# A minibinder against p-hydroxylaminobenzoate lyase

The starting design is a 73-residue, three-helix minibinder set against a loop-rich face of p-hydroxylaminobenzoate lyase, possibly a single domain of the enzyme.

Target: MTTDLHPAAETLITTASEFLAEVADLSVPLPTPTLLTPSPLTNQTNTPRTPGTSLETHLNASYGPGNRYYERFKSLILHALQENEPWLASDALDGPKYRRSRLLAPSERTRYFSITTVYMESIPEYRGQYHLHPYGEINCVIPVTEGAELKGMNGWQGAGWTSPAAGTHHYPEVRGGALVALFFLPAGRISYAASPEMEQPVCV

Starting design: QRRRRASQRRMQALYRELKAIVEAEFGPDDDEAHGMVEEMLAPVGVDADEAALERLRKRVLRRIEELKRRRAR

Folding the sequences together gives this model.
Amino acid sequence: MTTDLHPAAETLITTASEFLAEVADLSVPLPTPTLLTPSPLTNQTNTPRTPGTSLETHLNASYGPGNRYYERFKSLILHALQENEPWLASDALDGPKYRRSRLLAPSERTRYFSITTVYMESIPEYRGQYHLHPYGEINCVIPVTEGAELKGMNGWQGAGWTSPAAGTHHYPEVRGGALVALFFLPAGRISYAASPEMEQPVCV
Amino acid sequence: QRRRRASQRRMQALYRELKAIVEAEFGPDDDEAHGMVEEMLAPVGVDADEAALERLRKRVLRRIEELKRRRAR
């Protein structure tokens, strides 16, 4: 244990490293197509272990509420909120209702995903800055208010996961109360150069 | 609506400035340096005022300097 890292944050990072090793694979996928998929247009979408709708569906089916990883993230984060632990979403830019903390930069430990928490409240709605996910995102949605939801590329998501594919762009939006998003970015990359007028990738 | 577009413009201007600094200091392909800046800008809401963005700018510049010192070692 170091003096700079809360033990709960270290446990969360260790849990995230195990989770990411289990569910994500940014290496070359095995080529075993059963049906012809469209030729690559913007990114590869035939791999179930890279960000996108297929991974999002899988995570919500197999890693949602009740799953040991989801419950561990939820327990650590909700306890940290209740106890005002300084590692959780401590950097307030728009007042106490819109806060974030970067827990870990990309490194081999997390297979080159960054790890960040963000706390957001809807009053009556919250919308962050428009952005693009160059390599996608894996995002654990943890309601603080029961029923709070985060807007993903496929609609509003409560307790569970979103995983925007590479090249997607959107406003991050929250409704129904407060939540924490625990999000993982490949190589820690995000772009603020996109605008709503730009086309979305074919696969989101 | 007008507030959101003004906030987005200020955010994009800050983004361009910080990216230019990172490119000058670390080159265009340094994912760690670029990703650090991009991640720190991620939670800024559409209603962030100029003072909030200036505070963020100073924090990001401090982190850039810390990274520069670490790598010069």
């Amino acid at each position: 244990m170091t003096t700079d890292l809360h033990p709960a944050a270290e446990t969360l990072i260790t849990t995230a490293s195990e989770f990411l090793a289990e569910v994500a694979d940014l290496s070359v996928p095995l080529p075993t197509p059963t049906l012809l998929t469209p030729s690559p247009l913007t990114n590869q979408t035939n791999t179930p272990r890279t960000p996108g709708t297929s991974l999002e569906t899988h995570l919500n089916a197999s890693y949602g509420p009740g799953n040991r990883y989801y419950e561990r993230f939820k327990s650590l984060i909700l306890h940290a909120l209740q106890e005002n632990e300084p590692w959780l979403a401590s950097d307030a830019l728009d007042g106490p209702k819109y806060r974030r903390s970067r827990l870990l930069a990309p490194s081999e430990r997390t297979r080159y995903f960054s790890i960040t928490t963000v706390y957001m409240e809807s009053i009556p709605e919250y919308r962050g800055q428009y952005h693009l996910h160059p390599y996608g995102e894996i995002n654990c949605v943890i309601p603080v208010t029961e029923g709070a939801e985060l807007k993903g590329m496929n609609g509003w998501q409560g307790a569970g996961w979103t995983s925007p594919a590479a090249g997607t762009h959107h406003y991050p939006e929250v409704r129904g109360g407060a939540l924490v998003a625990l999000f993982f970015l490949p190589a820690g990359r995000i772009s603020y150069a996109a605008s709503p007028e730009m086309e979305q990738p074919v696969c989101v | 609506q007008r507030r959101r577009r003004a906030s987005q413009r200020r955010m994009q201007a800050l983004y361009r400035e910080l990216k230019a600094i990172v490119e000058a200091e670390f080159g265009p392909d340094d994912d760690e340096a670029h990703g650090m800046v991009e991640e720190m800008l991620a939670p800024v809401g559409v209603d962030a005022d100029e003072a909030a963005l200036e505070r963020l700018r100073k924090r990001v510049l401090r982190r850039i300097e810390e990274l520069k010192r670490r790598r010069a070692r």

The binder's first helix lies along the target's Gln129 and Tyr192. Its second presents Asp31 and Glu38 to target Arg189 and runs past Arg100 and Arg102. The following loop meets target Arg127 and Gln129, and the third helix touches Leu93.

All structures and binding effects here are a model's presumably reasonable estimates, not measurements. Each candidate is made from, and compared with, the best design so far, called the incumbent.

## Y15L+E39S+A42V+G45S

This candidate is a far poorer predicted binder, and the model cannot place it reliably. In the incumbent, Tyr15 rests on target Tyr192 and Ala193, while the backbones of Glu39, Ala42 and Gly45 hydrogen-bond to target Arg100, Tyr192 and Gln129, respectively. No single mutation can be blamed.

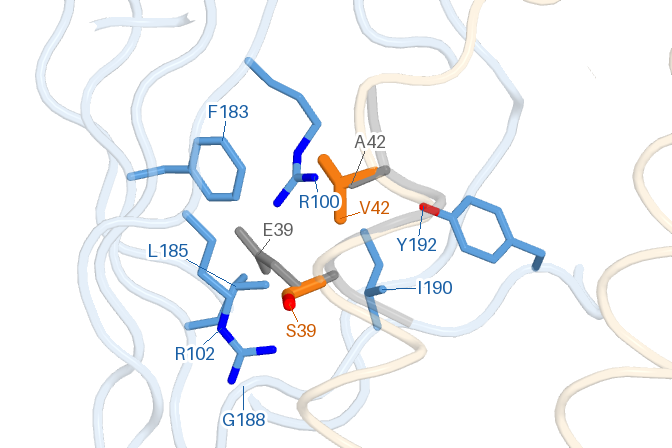
E39S and A42V overlaid on the earlier pose near Arg100, Arg102 and Tyr192, with old side chains gray, new ones orange and target residues blue. Only one of the repeated predictions is pictured each time, with dashes for its possible hydrogen bonds; the text follows the consensus of the predictions, so the two can differ.

## R55M+R59H

Predicted binding is much weaker, again without a dependable pose. The binder's Arg55 only grazes target Leu93, and Arg59 has no stable partner, so contacts explain little. Removing positive charge near the target's Asp91 and Asp94 may matter.

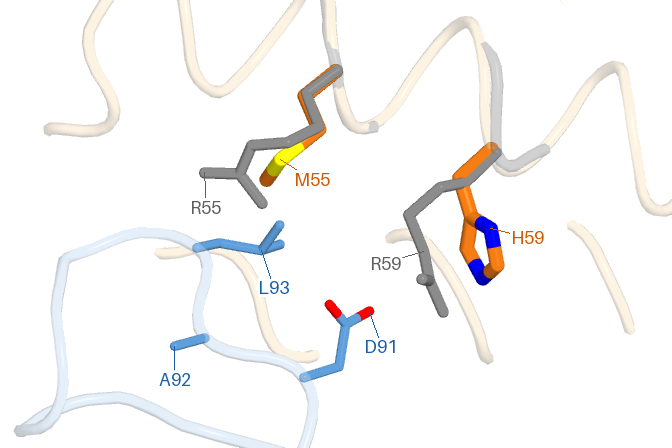
R55M and R59H overlaid on the earlier pose beside target Asp91, Ala92 and Leu93.

## D31E

The score is essentially level, and the incumbent stays. The longer glutamate keeps the salt bridge to target Arg189 but no longer rests on Ala187. Either acid seems to serve here.

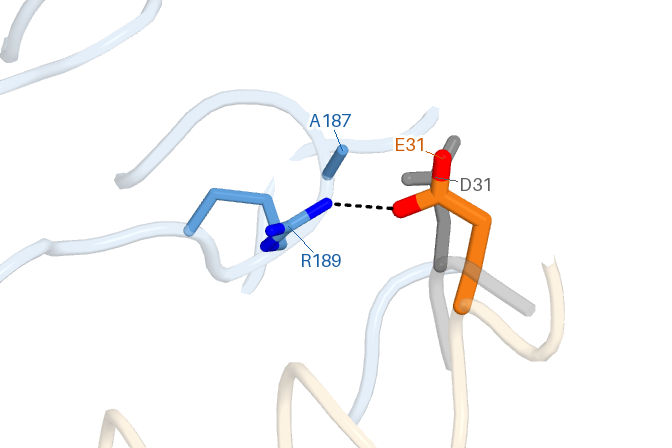
D31E beside target Ala187 and Arg189.

## M11I

M11I is a predicted gain and becomes the incumbent. Met11 lay against target Gln129 and Tyr192, whereas Ile11 has no persistent contact. The binder shifts, bringing its Asp31 to target Tyr135 and its Glu38 to Ser191, while its Leu41 leaves Tyr192. The shorter, branched side chain may help by letting the binder reseat.

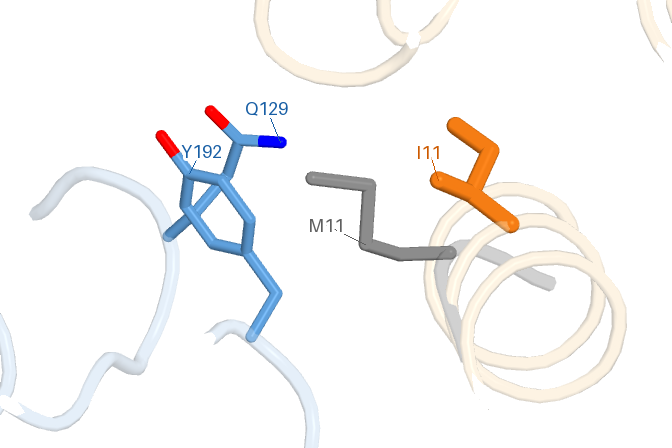
M11I with target Gln129 and Tyr192.

## E38D

The result is a large predicted loss, with no trustworthy pose. The binder's Glu38 pairs with target Arg189, hydrogen-bonds to the Ile190 backbone and lies against Ser191. Aspartate keeps the charge but is one methylene shorter, probably too short to make these interactions together.

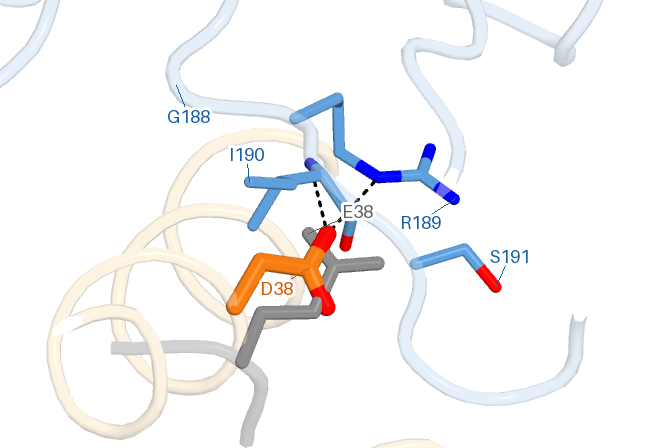
E38D beside the target segment from Gly188 to Ser191.

## H34F+A42G

The pair is superior by the score and is carried forward. Phe34 lies against target Arg189, as histidine did. Ala42 leaned on target Arg100, while Gly42 makes a backbone hydrogen bond to Tyr98. Losing the methyl group may let the main chain approach more closely, though the two mutations share the credit.

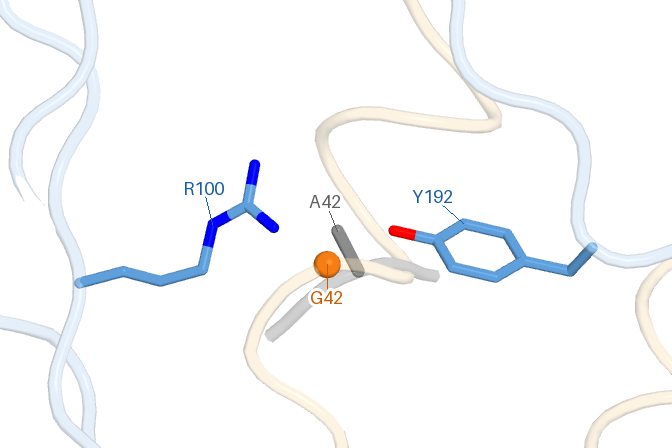
A42G near target Arg100 and Tyr192.

## R4E+E23R+P43L+V46A

This candidate is a better predicted binder and takes over as incumbent. Glu4 forms a salt bridge with target Arg127, which the old arginine would tend to repel. Leu43 extends proline's contact with target Asp91 to Ala92 and Arg100. Ala46 trades a backbone bond to target Asp94 for one to Arg127 and also touches Tyr171. Position 23 stays clear of the target.

The pose moves, and the binder's Arg5, Ser7 and Gln8 engage target Glu197, Gln129 and Ala194, respectively. The gain belongs to the set as a whole.

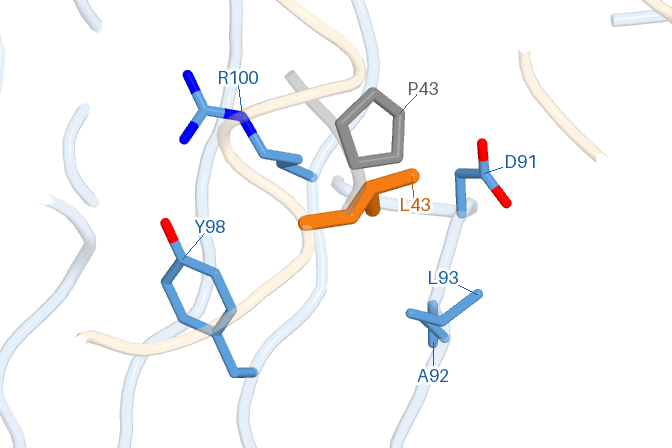
P43L among target Asp91, Ala92, Leu93, Tyr98 and Arg100.

## R5K

Predicted binding is about unchanged, so the incumbent keeps Arg5. Lysine fails to hold the salt bridge with target Glu197, which suggests that this ion pair contributes little.

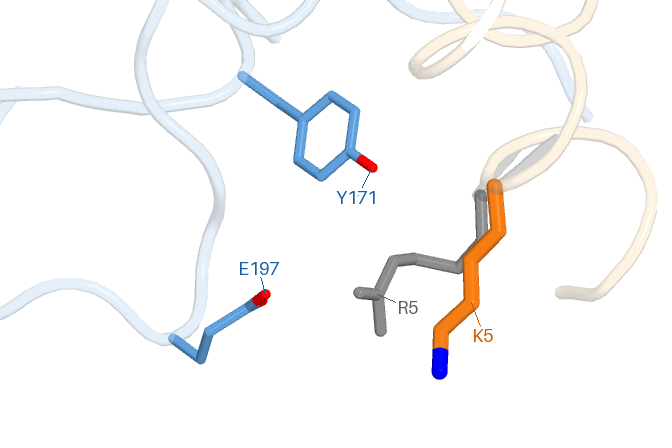
R5K near target Tyr171 and Glu197.

## R23V

R23V is inferior by the score. Neither side chain has a lasting target contact, yet the binder's Arg5, Ser7 and Gln8 lose polar interactions. The effect is presumably indirect, perhaps because valine suits a helix less well than arginine.

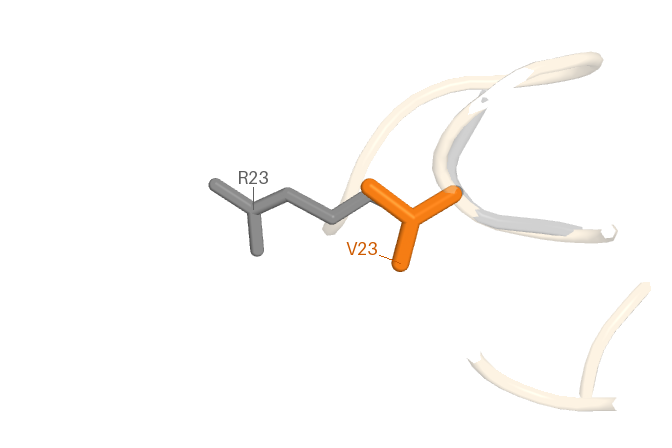
R23V, with the old binder overlaid on the new pose and no target residue near enough to draw.

## R5K+D29Y+E38Q+L56V

Together these make a much poorer predicted binder. Gln38 still touches target Ile190 but loses the bond to its backbone and the salt bridge to Arg189. Tyr29 finds no partner, and Val56, like leucine, only brushes target Leu93. Since R5K alone is neutral, the lost charge at 38 is a plausible cause, though it is not isolated.

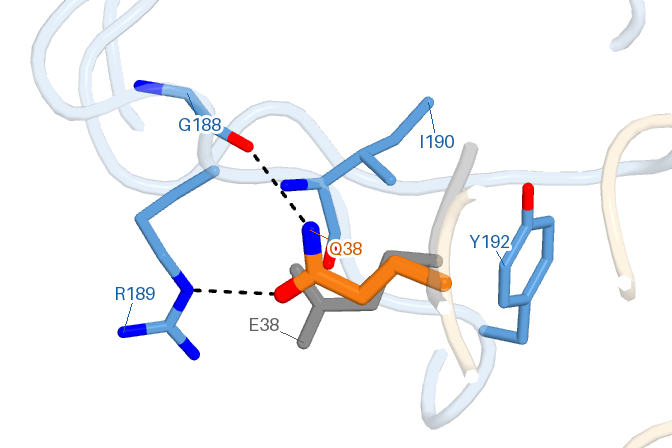
E38Q beside target Arg189, Ile190 and Tyr192.

## R5V+G35V+E39R+R59F

Predicted binding weakens. The incumbent's Glu39 pairs with target Arg100 and Arg102 and hydrogen-bonds to Thr116, whereas Arg39 puts a like charge beside Arg102. Phe59 keeps contact with target Leu93 but gives up arginine's salt bridge to Asp91. Val5 loses target Glu197, and Val35 settles against Gly188. Poorer charge matching is a likely explanation.

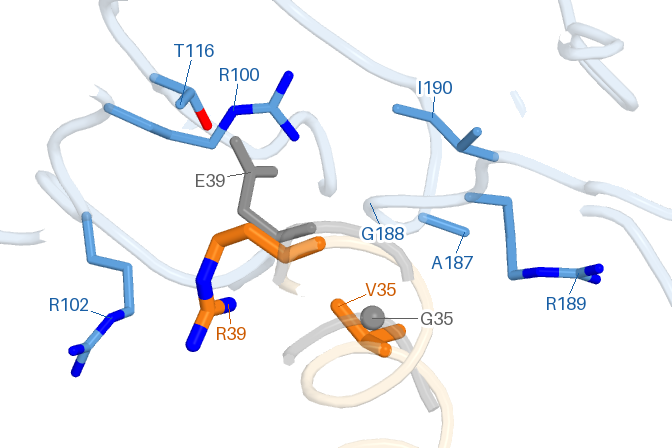
E39R and G35V near target Arg100, Arg102, Thr116 and Gly188.

## L43V+A46Y

This combination is a predicted loss. Val43 keeps leucine's neighbours and adds target Leu93. Tyr46 still touches target Arg127 but loses the backbone bond to it and the contact with Tyr171. The ring may be too bulky here, although valine could also be responsible.

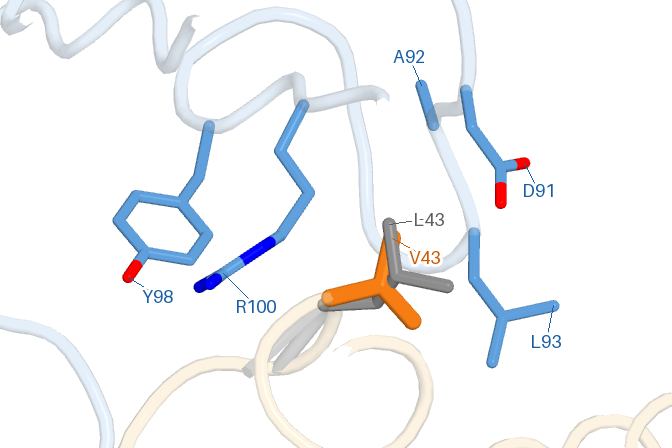
L43V among target Asp91, Ala92, Leu93, Tyr98 and Arg100.

## E38R

The candidate is far inferior by the score and has no reliable docking position. Arginine replaces the acid that paired with target Arg189 and bonded to the Ile190 backbone. Repulsion and extra bulk probably compound the loss of that fit.

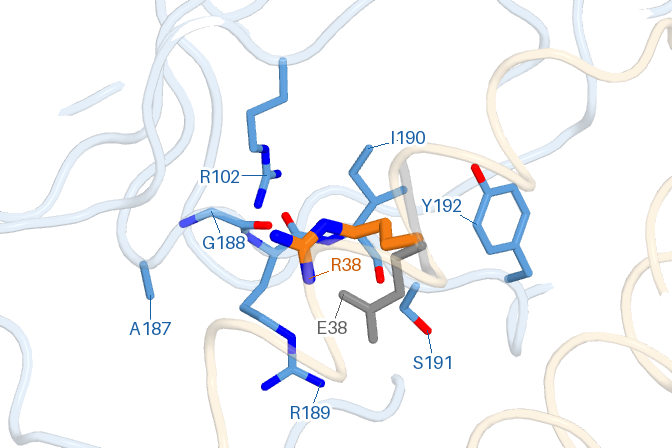
E38R overlaid on the earlier pose near target Arg189, Ile190 and Tyr192.

## E38M+A46V

Predicted binding is far weaker. Met38, flexible but nonpolar, loses glutamate's interactions and merely skims target Ser191. Val46 leaves target Arg127 and Tyr171. Two patches are disturbed at once, but the outcome fits a need for glutamate at 38.

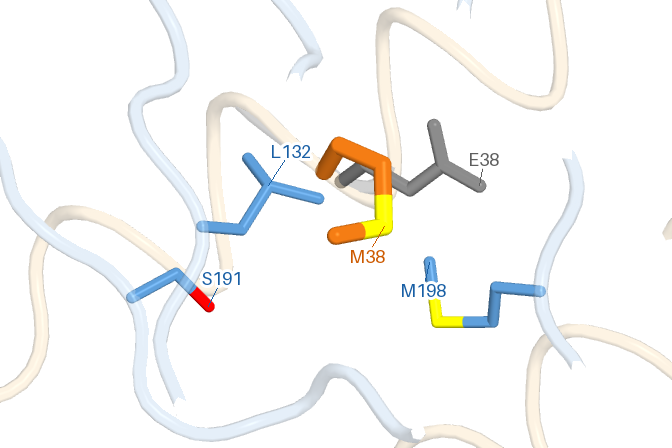
E38M, with the old binder overlaid on the new pose, near target Leu132, Ser191 and Met198.

## Q8S+I11Y+G35I+L56F

A large predicted loss follows. Ser8 gives up glutamine's contacts with target Tyr130 and the Ala194 backbone. Tyr11 adds contact with target Tyr192, Phe56 presses on Leu93, and Ile35 only grazes Arg102. The larger side chains may displace the binder, whose Ser7 and Gln12 also lose hydrogen bonds.

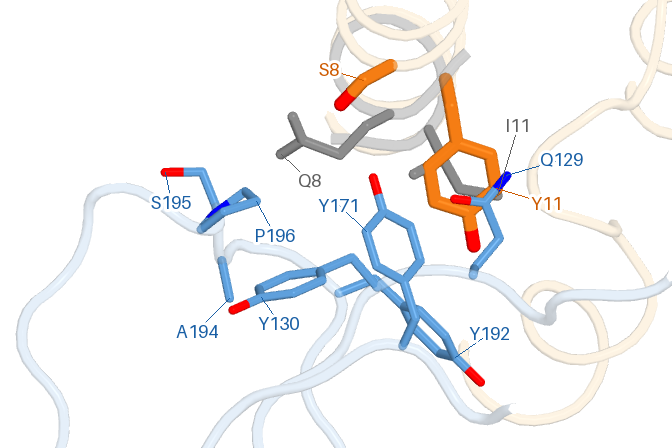
Q8S and I11Y near target Gln129, Tyr130, Tyr192 and Ala194.

## L56F

Alone, L56F gives a far poorer predicted binder, so it could account for the preceding result. Phenylalanine contacts target Leu93 more fully than leucine does, but the binder's Gln12 loses target Ser195 and its Glu39 loses the salt bridge to Arg102. The ring may disturb the helical bundle or its seating.

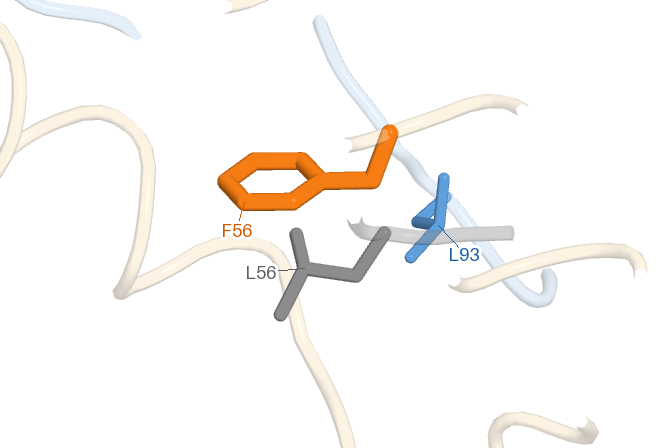
L56F beside target Leu93.

## Q12M+G35Q+L41F+V44M

This set is much inferior by the score. Met12 cannot replace glutamine's hydrogen bonds to target Ala193, Ala194 and Ser195. Gln35 reaches target Arg189, Phe41 stays on Tyr192, and Met44 gains Leu93 and a backbone bond to Gln129. The binder's Ser7, Gln8 and Tyr15 also lose hydrogen bonds, so a loosened first helix may outweigh the new contacts.

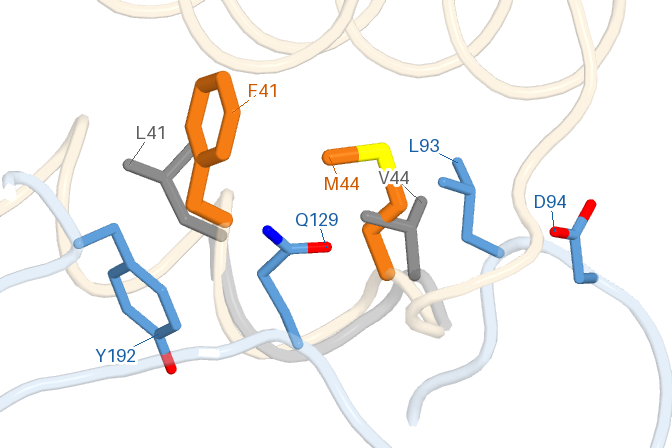
V44M and L41F near target Leu93, Asp94, Gln129 and Tyr192.

## The final design

The best design carries R4E+M11I+E23R+H34F+A42G+P43L+V46A. It is a far better predicted binder than the start, and its interface is modelled with confidence.

Final design: QRRERASQRRIQALYRELKAIVRAEFGPDDDEAFGMVEEMLGLVGADADEAALERLRKRVLRRIEELKRRRAR

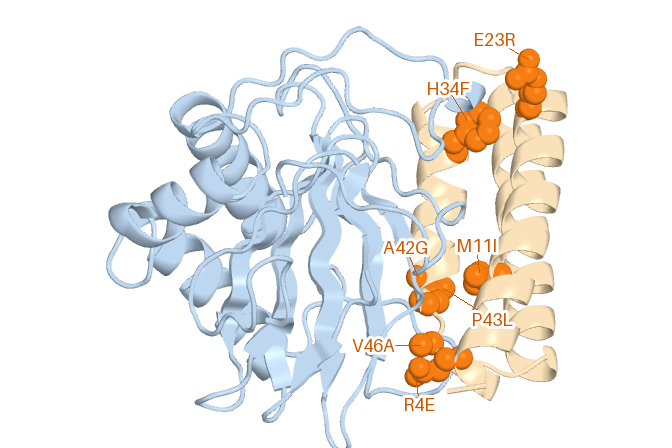
The final complex, with the target pale blue, the binder pale orange and side chains that differ from the start as orange spheres.

## What this target wants

The predictions favor acids facing the target's arginines. The clearest case is binder Glu38, which meets target Arg189 and the Ile190 backbone, and every candidate that replaces it, even with aspartate, fares far worse. Binder position 31 accepts either acid opposite Arg189. Glu39 facing target Arg100 and Arg102, and Glu4 facing Arg127, fit the pattern but are never tested alone. Conversely, the target's Asp91 and Asp94 appear to suit binder arginines at 59 and 55.

Small residues at binder positions 42 and 46 seem to allow backbone hydrogen bonds, and glutamines at 8 and 12 bond to the target's loop around Ala194. The favored hydrophobic set is Ile11 on target Gln129, Tyr15 and Leu41 on Tyr192, Phe34 on Arg189 and Leu43 on Asp91, Ala92 and Arg100.

The predictions argue against shortening or neutralizing the binder's Glu38, placing positive charge at 38 or 39, and putting phenylalanine at 56. Even away from the interface, they prefer arginine to valine at 23. Added contact is no guarantee of stronger predicted binding when it comes at the cost of polar interactions elsewhere.